The target was a DUF4259 domain-containing protein from Chitinophagaceae.

Target sequence: MGTWGYNYFENDAAFDYMDDIEETDDPVDMIEDIFDEATGSESLDADTGSAAIVAAAYVDRQLNGTRYSEAGDEELLPIDSFFDRNPDVDLAPYRAPAVAALRNVLGEASELRAEWSEKERDFAAWQATIEALIGRLDNAQSPLRSV

Starting minibinder: GRRRLRRLEAEIARLRRKIAVVRAKQDRFGDKVKARRRRAARRGVSGRERRRALREMKAYRKIINKYKRQLHVLRPELFDVKQEAAAVAARLAQ

Modelled complex:
């Protein structure tokens, strides 16, 4: 399972999980299960951590409109178009579970954190990437869109 | 400098096209999986028809997994070329 960068989708586990989200008949249940696994286990394996990051990105996409695809990079179009294609999917209830899962990804029991901690230069960048996602999710709780 | 950047950009384009072809094949077989899932879940389907649909789903998933393995090779390759192109472009901008 390859990892080529520290951003949310720069690894094989992330793309594999995105494929799973596209295939399932019940993406809400799948995403709930990954957050439960990420917060309910005594240790958090790297693949579960990577999947939890992607699941949180889907929550961020829905709540904040965060764009993950870039011009000329069509591989992340699935997350950006997901809610247009699946209008009945509502992940708003999972904002707090997502934050909790991400904090565990950053925590001492996280295999993913342990792996990144050995790469001194990239470790801080990886942590900052996850903290940015947490920050966006925390700020989603008080939108005044209709005013 | 500029000749090397153009070569890297051409390689990026080639890898993107190759990934797009693999993704399109993966998506086509993904549609076949979804169709078999719906058939197996259909009310009134016979046990024999349900078992056949489930066997076909498994076969299509194996094909999808072969394409996933190809993408596991191609994606890091694309990232490496993009990193090199960015470094060359940065040097030329000075």
């Amino acid at each position: 399972m390859g990892t080529w960068g520290y951003n949310y989708f720069e690894n094989d586990a992330a793309f594999d999980y995105m494929d799973d989200i596209e295939e399932t008949d019940d993406p809400v249940d799948m995403i709930e299960d990954i957050f439960d696994e990420a917060t309910g286990s005594e240790s958090l394996d790297a693949d579960t951590g990577s999947a939890a990051i992607v699941a949180a990105a889907y929550v961020d996409r829905q709540l904040n409109g965060t764009r993950y695809s870039e011009a000329g990079d069509e591989e992340l179009l699935p997350i950006d178009s997901f809610f247009d294609r699946n209008p009945d999917v509502d992940l708003a209830p999972y904002r707090a579970p997502a934050v909790a899962a991400l904090r565990n990804v950053l925590g001492e029991a996280s295999e993913l954190r342990a792996e990144w901690s050995e790469k001194e230069r990239d470790f801080a960048a990886w942590q900052a990437t996850i903290e940015a996602l947490i920050g966006r999710l925390d700020n989603a709780q008080s939108p005044l869109r209709s005013v | 400098g500029r000749r090397r950047l153009r070569r890297l950009e051409a390689e990026i384009a080639r890898l993107r096209r190759k990934i797009a072809v693999v993704r399109a094949k993966q998506d086509r077989f993904g549609d076949k999986v979804k169709a078999r899932r719906r058939r197996a879940a259909r009310r009134g389907v016979s046990g024999r028809e349900r078992r056949r649909a489930l066997r076909e789903m498994k076969a299509y998933r194996k094909i999808i997994n072969k394409y996933k393995r190809q993408l596991h090779v191609l994606r890091p390759e694309l990232f490496d070329v993009k990193q090199e192109a960015a470094a060359v472009a940065a040097r030329l901008a000075q």

All structures and changes in binding described here were computed, and none was checked by measurement.

## Step 1: R61->E

With R61->E, binding was predicted to be badly compromised. R61, on the binder's second helix, had formed a salt bridge with the target's E23, and the variant could not be placed reliably on the target. Glutamate probably turned that attraction into repulsion. The starting design remained the current lead.

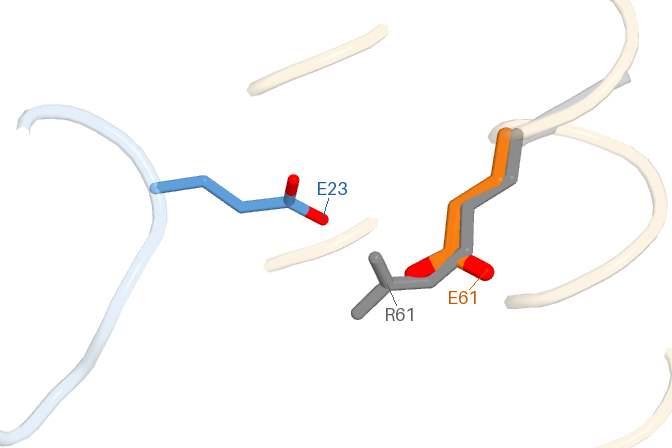
R61->E beside target E23, overlaid on the earlier pose, with the old side chain gray, the new one orange and target residues blue. Dashes in these pictures mark polar contacts in a single prediction; some don't hold up in repeat predictions, and the text doesn't count them.

## Step 2: Q26->D

Q26->D seemed, in the prediction, to hurt binding severely. Q26, on the binder's first helix, had hydrogen-bonded to target D19, and no dependable complex emerged without it. Aspartate lacks the amide's hydrogen-bond donor and would have set one negative charge against another. The mutation was dropped.

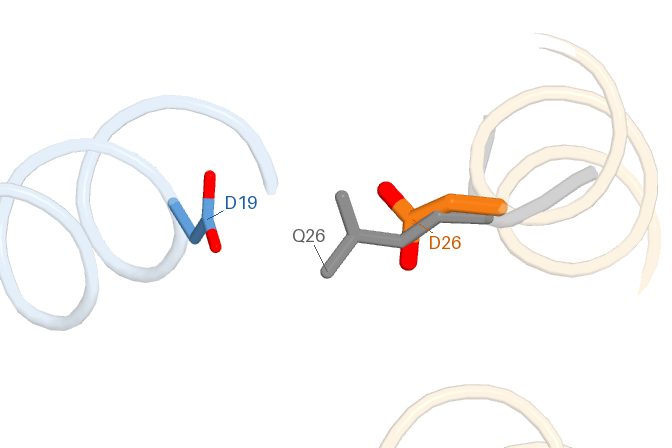
Q26->D near target D19, with the variant overlaid on the earlier pose.

## Step 3: H72->R

Once H72->R was in the sequence, predicted affinity was much higher. On the second helix, histidine had rested against target D12 and hydrogen-bonded to target D16. Arginine kept the D12 contact and made a salt bridge with D16, while the binder's K68 gained one with target D19. A long, reliably positive side chain probably suited these aspartates better than a mostly neutral ring. This variant became the current lead.

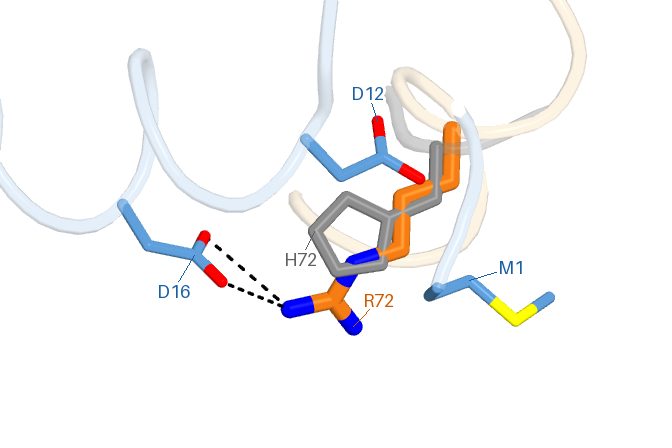
H72->R with target M1, D12 and D16.

## Step 4: R61->G/K68->R/R75->L

The computed verdict on R61->G/K68->R/R75->L was a large loss. These second-helix residues had made salt bridges with target E23, D19 and E75, respectively, and R75 had also lain against target W4 and F15. The binder moved to a different pose, in which none of the replacements held a lasting contact. Removing two positive charges was a plausible cause, though the mutations were not separated. None was kept.

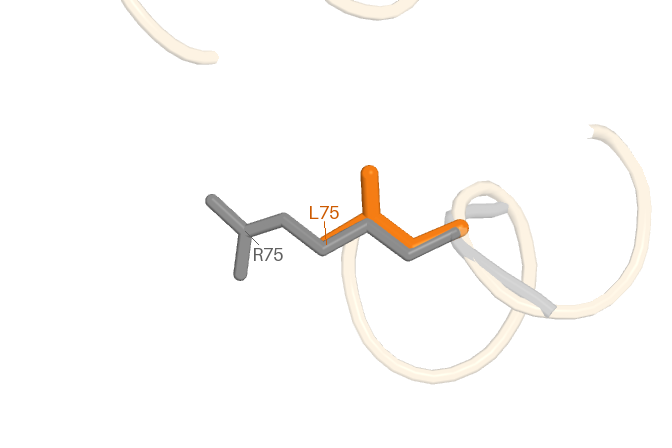
R75->L with the old binder overlaid on the new pose and no target residue near enough to draw.

## Step 5: D27->E/G30->M/R72->H

In this binder, D27->E/G30->M/R72->H reduced predicted binding. On the first helix, position 27 stayed out of regular contact, while M30 reached target D19, E22 and E23, which glycine had not. H72 touched target M1 and D12 but traded the D16 salt bridge for a hydrogen bond. The binder's K68 shifted from target D19 to D16, and its R16 lost a hydrogen bond to target G72. Undoing step 3 was the likeliest cause, and the current lead stood.

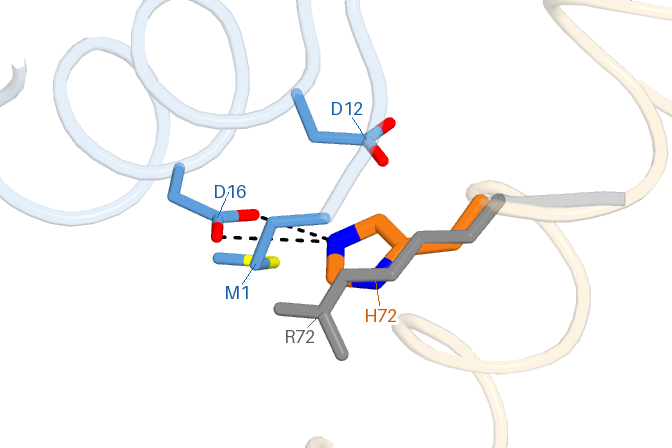
R72->H with target M1, D12 and D16.

## Step 6: R16->Q

With R16->Q alone, modelled binding was heavily compromised. R16, on the binder's first helix, had touched the target's loop residue G72 and hydrogen-bonded to its backbone. The variant had no trustworthy pose. Glutamine can also donate hydrogen bonds, so that contact did not readily explain the loss; reduced positive charge may have mattered in this sequence. The current lead kept R16.

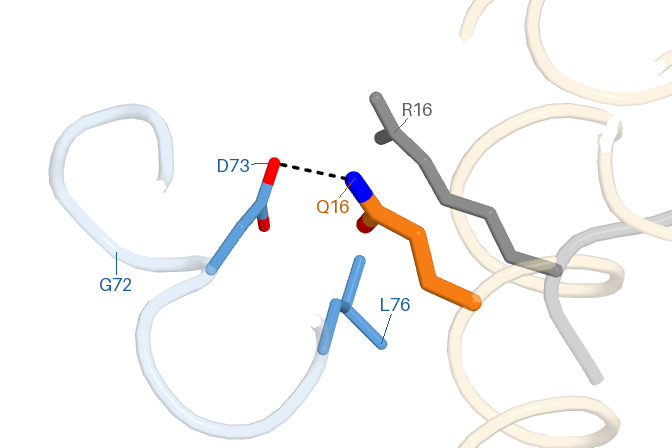
R16->Q with target G72, D73 and L76.

## Step 7: R75->Q

R75->Q looked very damaging to predicted binding. The binder's R75 had done two jobs, lying against target W4 and F15 and pairing with target E75. With glutamine, the model found no convincing arrangement. A shorter, neutral side chain probably could not supply both the aromatic contact and the charge pairing, and it was discarded.

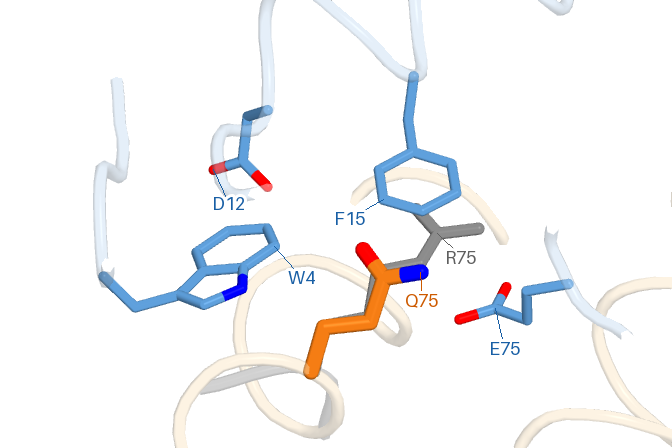
R75->Q near target W4, D12, F15 and E75, overlaid on the earlier pose.

## Step 8: R72->N

Once R72->N was introduced, expected affinity was far lower. The binder's R72 had touched target D12 and bridged to D16, whereas the asparagine variant could not be docked with any certainty. As with histidine, polarity without a dependable positive charge seemed insufficient here, and asparagine also had less reach. R72 stayed.

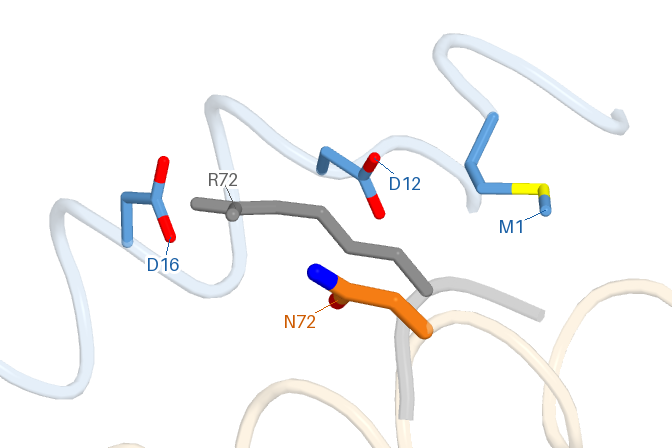
R72->N with target M1, D12 and D16.

## Step 9: I19->N/K68->S/R72->M

I19->N/K68->S/R72->M came out as a large predicted loss. The binder's I19, on the first helix, had leaned against target E75, while K68 and R72 had paired with target D19 and D16. No reliable complex remained. Neutralizing two neighboring charges opposite the target's acidic helix probably contributed, but no single mutation could be blamed. The current lead was unchanged.

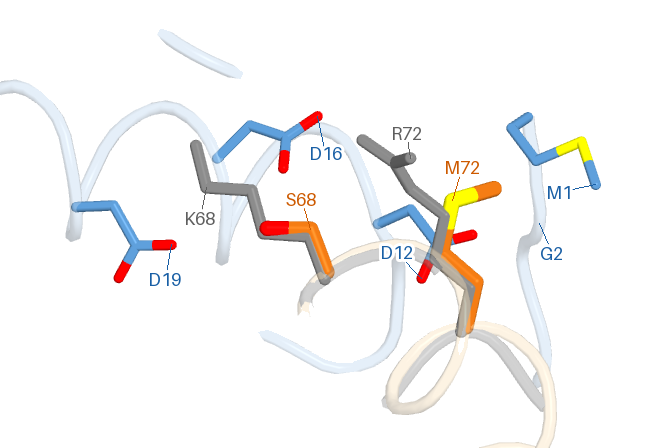
R72->M and K68->S near target M1, G2, D12, D16 and D19, overlaid on the earlier pose.

## Step 10: R72->K

In this binder, R72->K did not appreciably alter predicted binding. Lysine reproduced both the contact with target D12 and the salt bridge with D16. Set beside histidine and asparagine, this suggested that the position needed a positive charge on a long side chain, and that either basic residue would serve. With nothing gained, the current lead retained arginine.

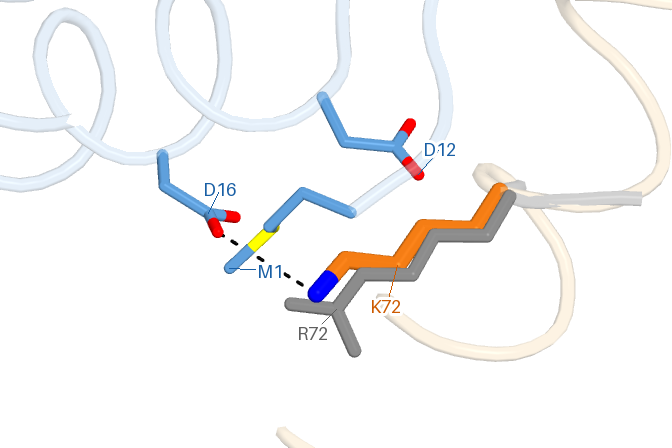
R72->K with target M1, D12 and D16.

## Step 11: K34->Y

With K34->Y, binding was expected to be seriously compromised. K34, on the binder's first helix, had hydrogen-bonded to the backbone of target E22 and lain against E23. The tyrosine variant's placement was too uncertain to interpret. A bulky, neutral ring was probably a poor substitute for a flexible, positive chain at this acidic end of the target helix. It was not carried forward.

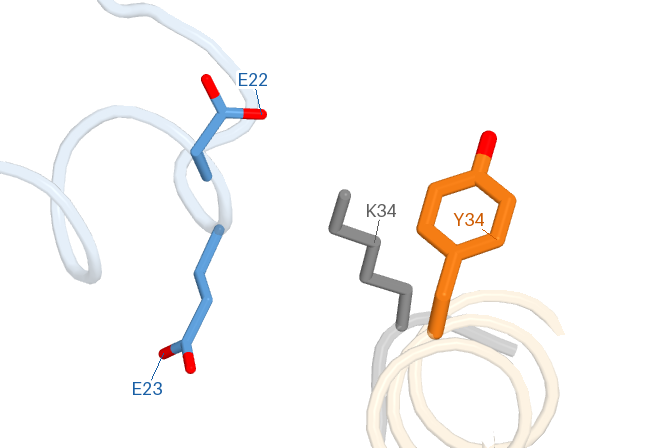
K34->Y with target E22 and E23.

## Step 12: R16->Q/Q26->K/F79->Y

R16->Q/Q26->K/F79->Y appeared to help predicted binding. In the binder, Q16 kept the hydrogen bond to the backbone of target G72, and K26 turned the hydrogen bond with target D19 into a salt bridge. Y79, on the second helix, touched target W4, G5 and E10, as phenylalanine had. The binder's R23 also gained a salt bridge with target E74.

K26 was an appealing explanation, being opposite in charge to the aspartate of step 2, but it was not tested alone. R16->Q, so costly in step 6, was tolerated in this company. All three mutations entered the current lead.

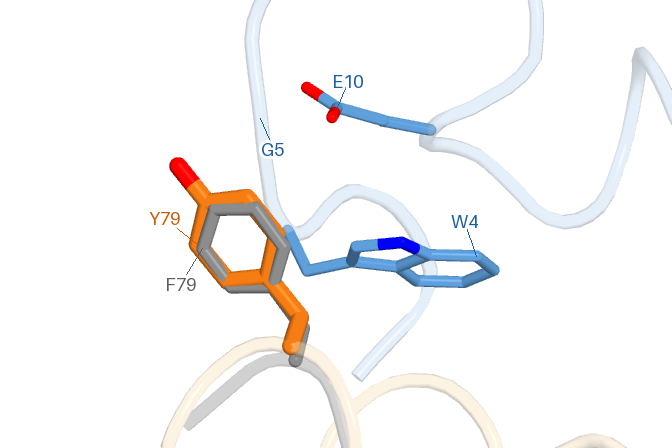
F79->Y with target W4, G5 and E10.

## Step 13: I19->M/R23->K/R75->Y

Once I19->M/R23->K/R75->Y was in place, computed affinity was much lower. The binder's I19, R23 and R75 had all converged on target E75, both arginines through salt bridges, and R23 had also paired with target E74. The variant lacked a credible pose. Tyrosine might have suited target W4 and F15 but could not replace R75's charge, which fitted step 7, though the other mutations may have contributed. All were dropped.

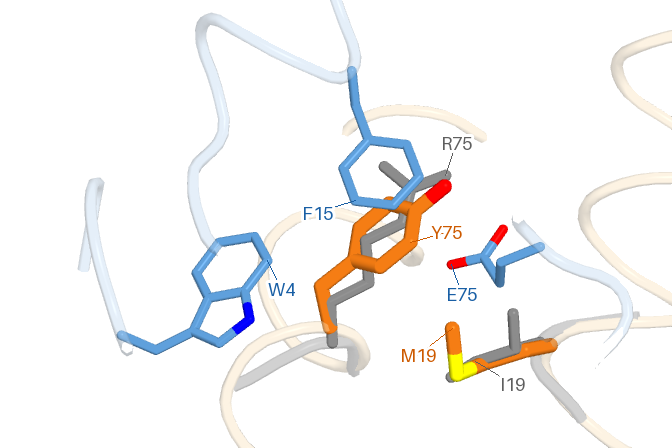
R75->Y and I19->M near target W4, F15 and E75, overlaid on the earlier pose.

## Step 14: Q16->L/R37->K/R72->I

The modelled verdict on Q16->L/R37->K/R72->I was a heavy loss. R37, on the binder's first helix, had bridged to target E23 and D25 and hydrogen-bonded to the E23 backbone. The binder's Q16 had bonded to target G72, and its R72 to target D16. No well-defined complex formed. Leucine and isoleucine could not make those polar links, so the result said little about lysine at 37. The current lead held.

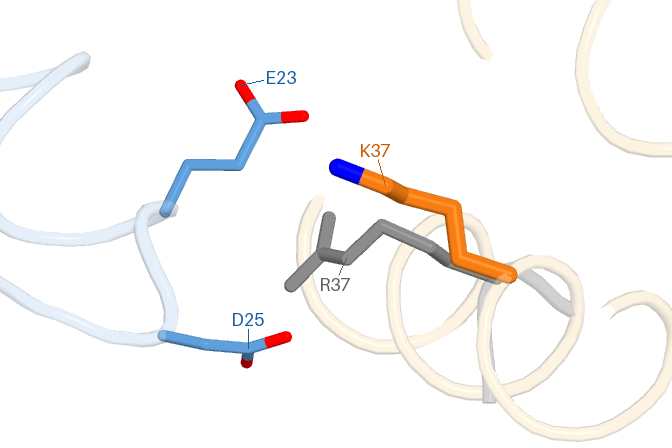
R37->K near target E23 and D25, overlaid on the earlier pose.

## Step 15: Q16->R

In this binder, Q16->R left predicted binding about the same. Arginine touched target G72 without glutamine's backbone hydrogen bond, and the binder's K82 lost its salt bridge with target D73. This reversal implied that the gain in step 12 had come from K26, Y79 or both, and that the value of arginine at 16 depended on the surrounding sequence. Q16 was retained.

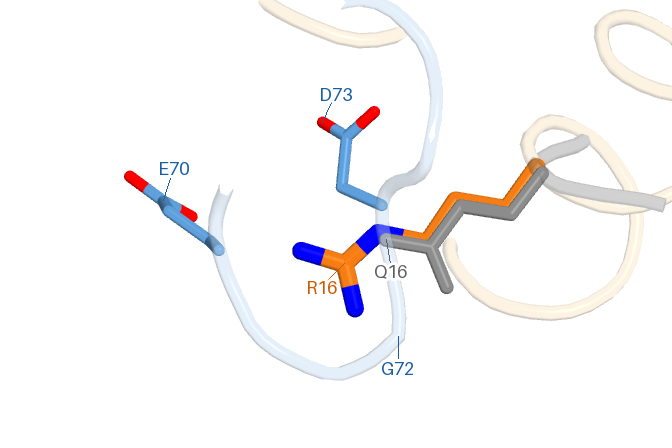
Q16->R with target E70, G72 and D73.

## Step 16: G30->M

With G30->M, binding was predicted to improve. Glycine had made no persistent contact from the binder's first helix, whereas methionine lay against target D19. The added surface, and perhaps a steadier helix, apparently outweighed a new close approach between the binder's D27 and the like-charged target D19. This also suggested that M30 had not caused the loss in step 5. The mutation joined the current lead.

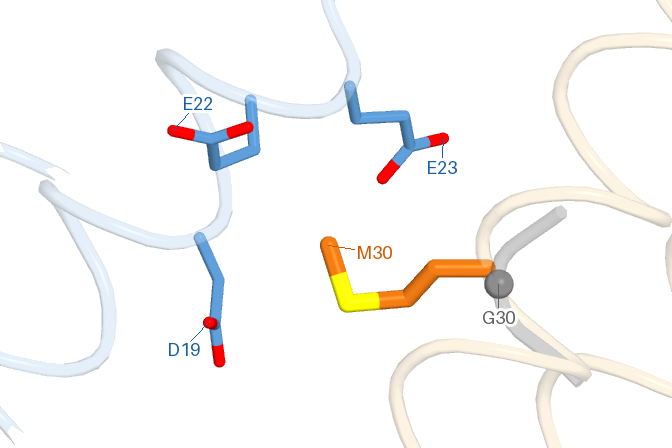
G30->M with target D19, E22 and E23.

## What the predictions favored

The design from step 16 was the best overall, carrying R16->Q/Q26->K/G30->M/H72->R/F79->Y. Its interface was modelled with confidence, and its predicted binding was far better than at the start.

Final sequence: GRRRLRRLEAEIARLQRKIAVVRAKKDRFMDKVKARRRRAARRGVSGRERRRALREMKAYRKIINKYKRQLRVLRPELYDVKQEAAAVAARLAQ

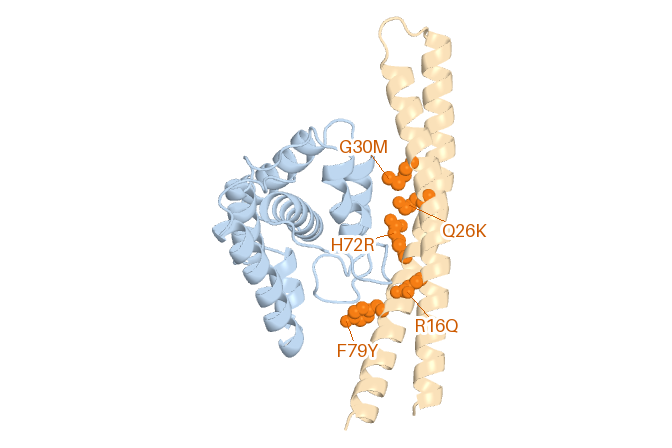
The final complex, with the target pale blue, the binder pale orange and side chains that differ from the start shown as orange spheres.

Above all, the predictions favored long, positive side chains along the target's acidic helix. These were arginine or lysine at binder position 72 for target D16, K26 and K68 around target D19, and K34, R37 and R61 around target E23. Methionine at binder position 30 added useful contact alongside them.

At the target's loops, the favored arrangement had binder R75 spanning target W4, F15 and E75, with P76 and an aromatic residue at 79 also covering W4. The binder's I19 and R23 met target E75, while R38 and K82 paired with target D25 and D73, although none of these four was tested alone. Binder position 16 accepted glutamine or arginine only after K26 and Y79 had arrived.

The changes to avoid, by these predictions, were acidic residues at binder positions 26 and 61, and neutral replacements at 34, 72 and 75. The binder's D27, close to target D19, remained a possible source of repulsion, and a neutral or positive residue there was left untested.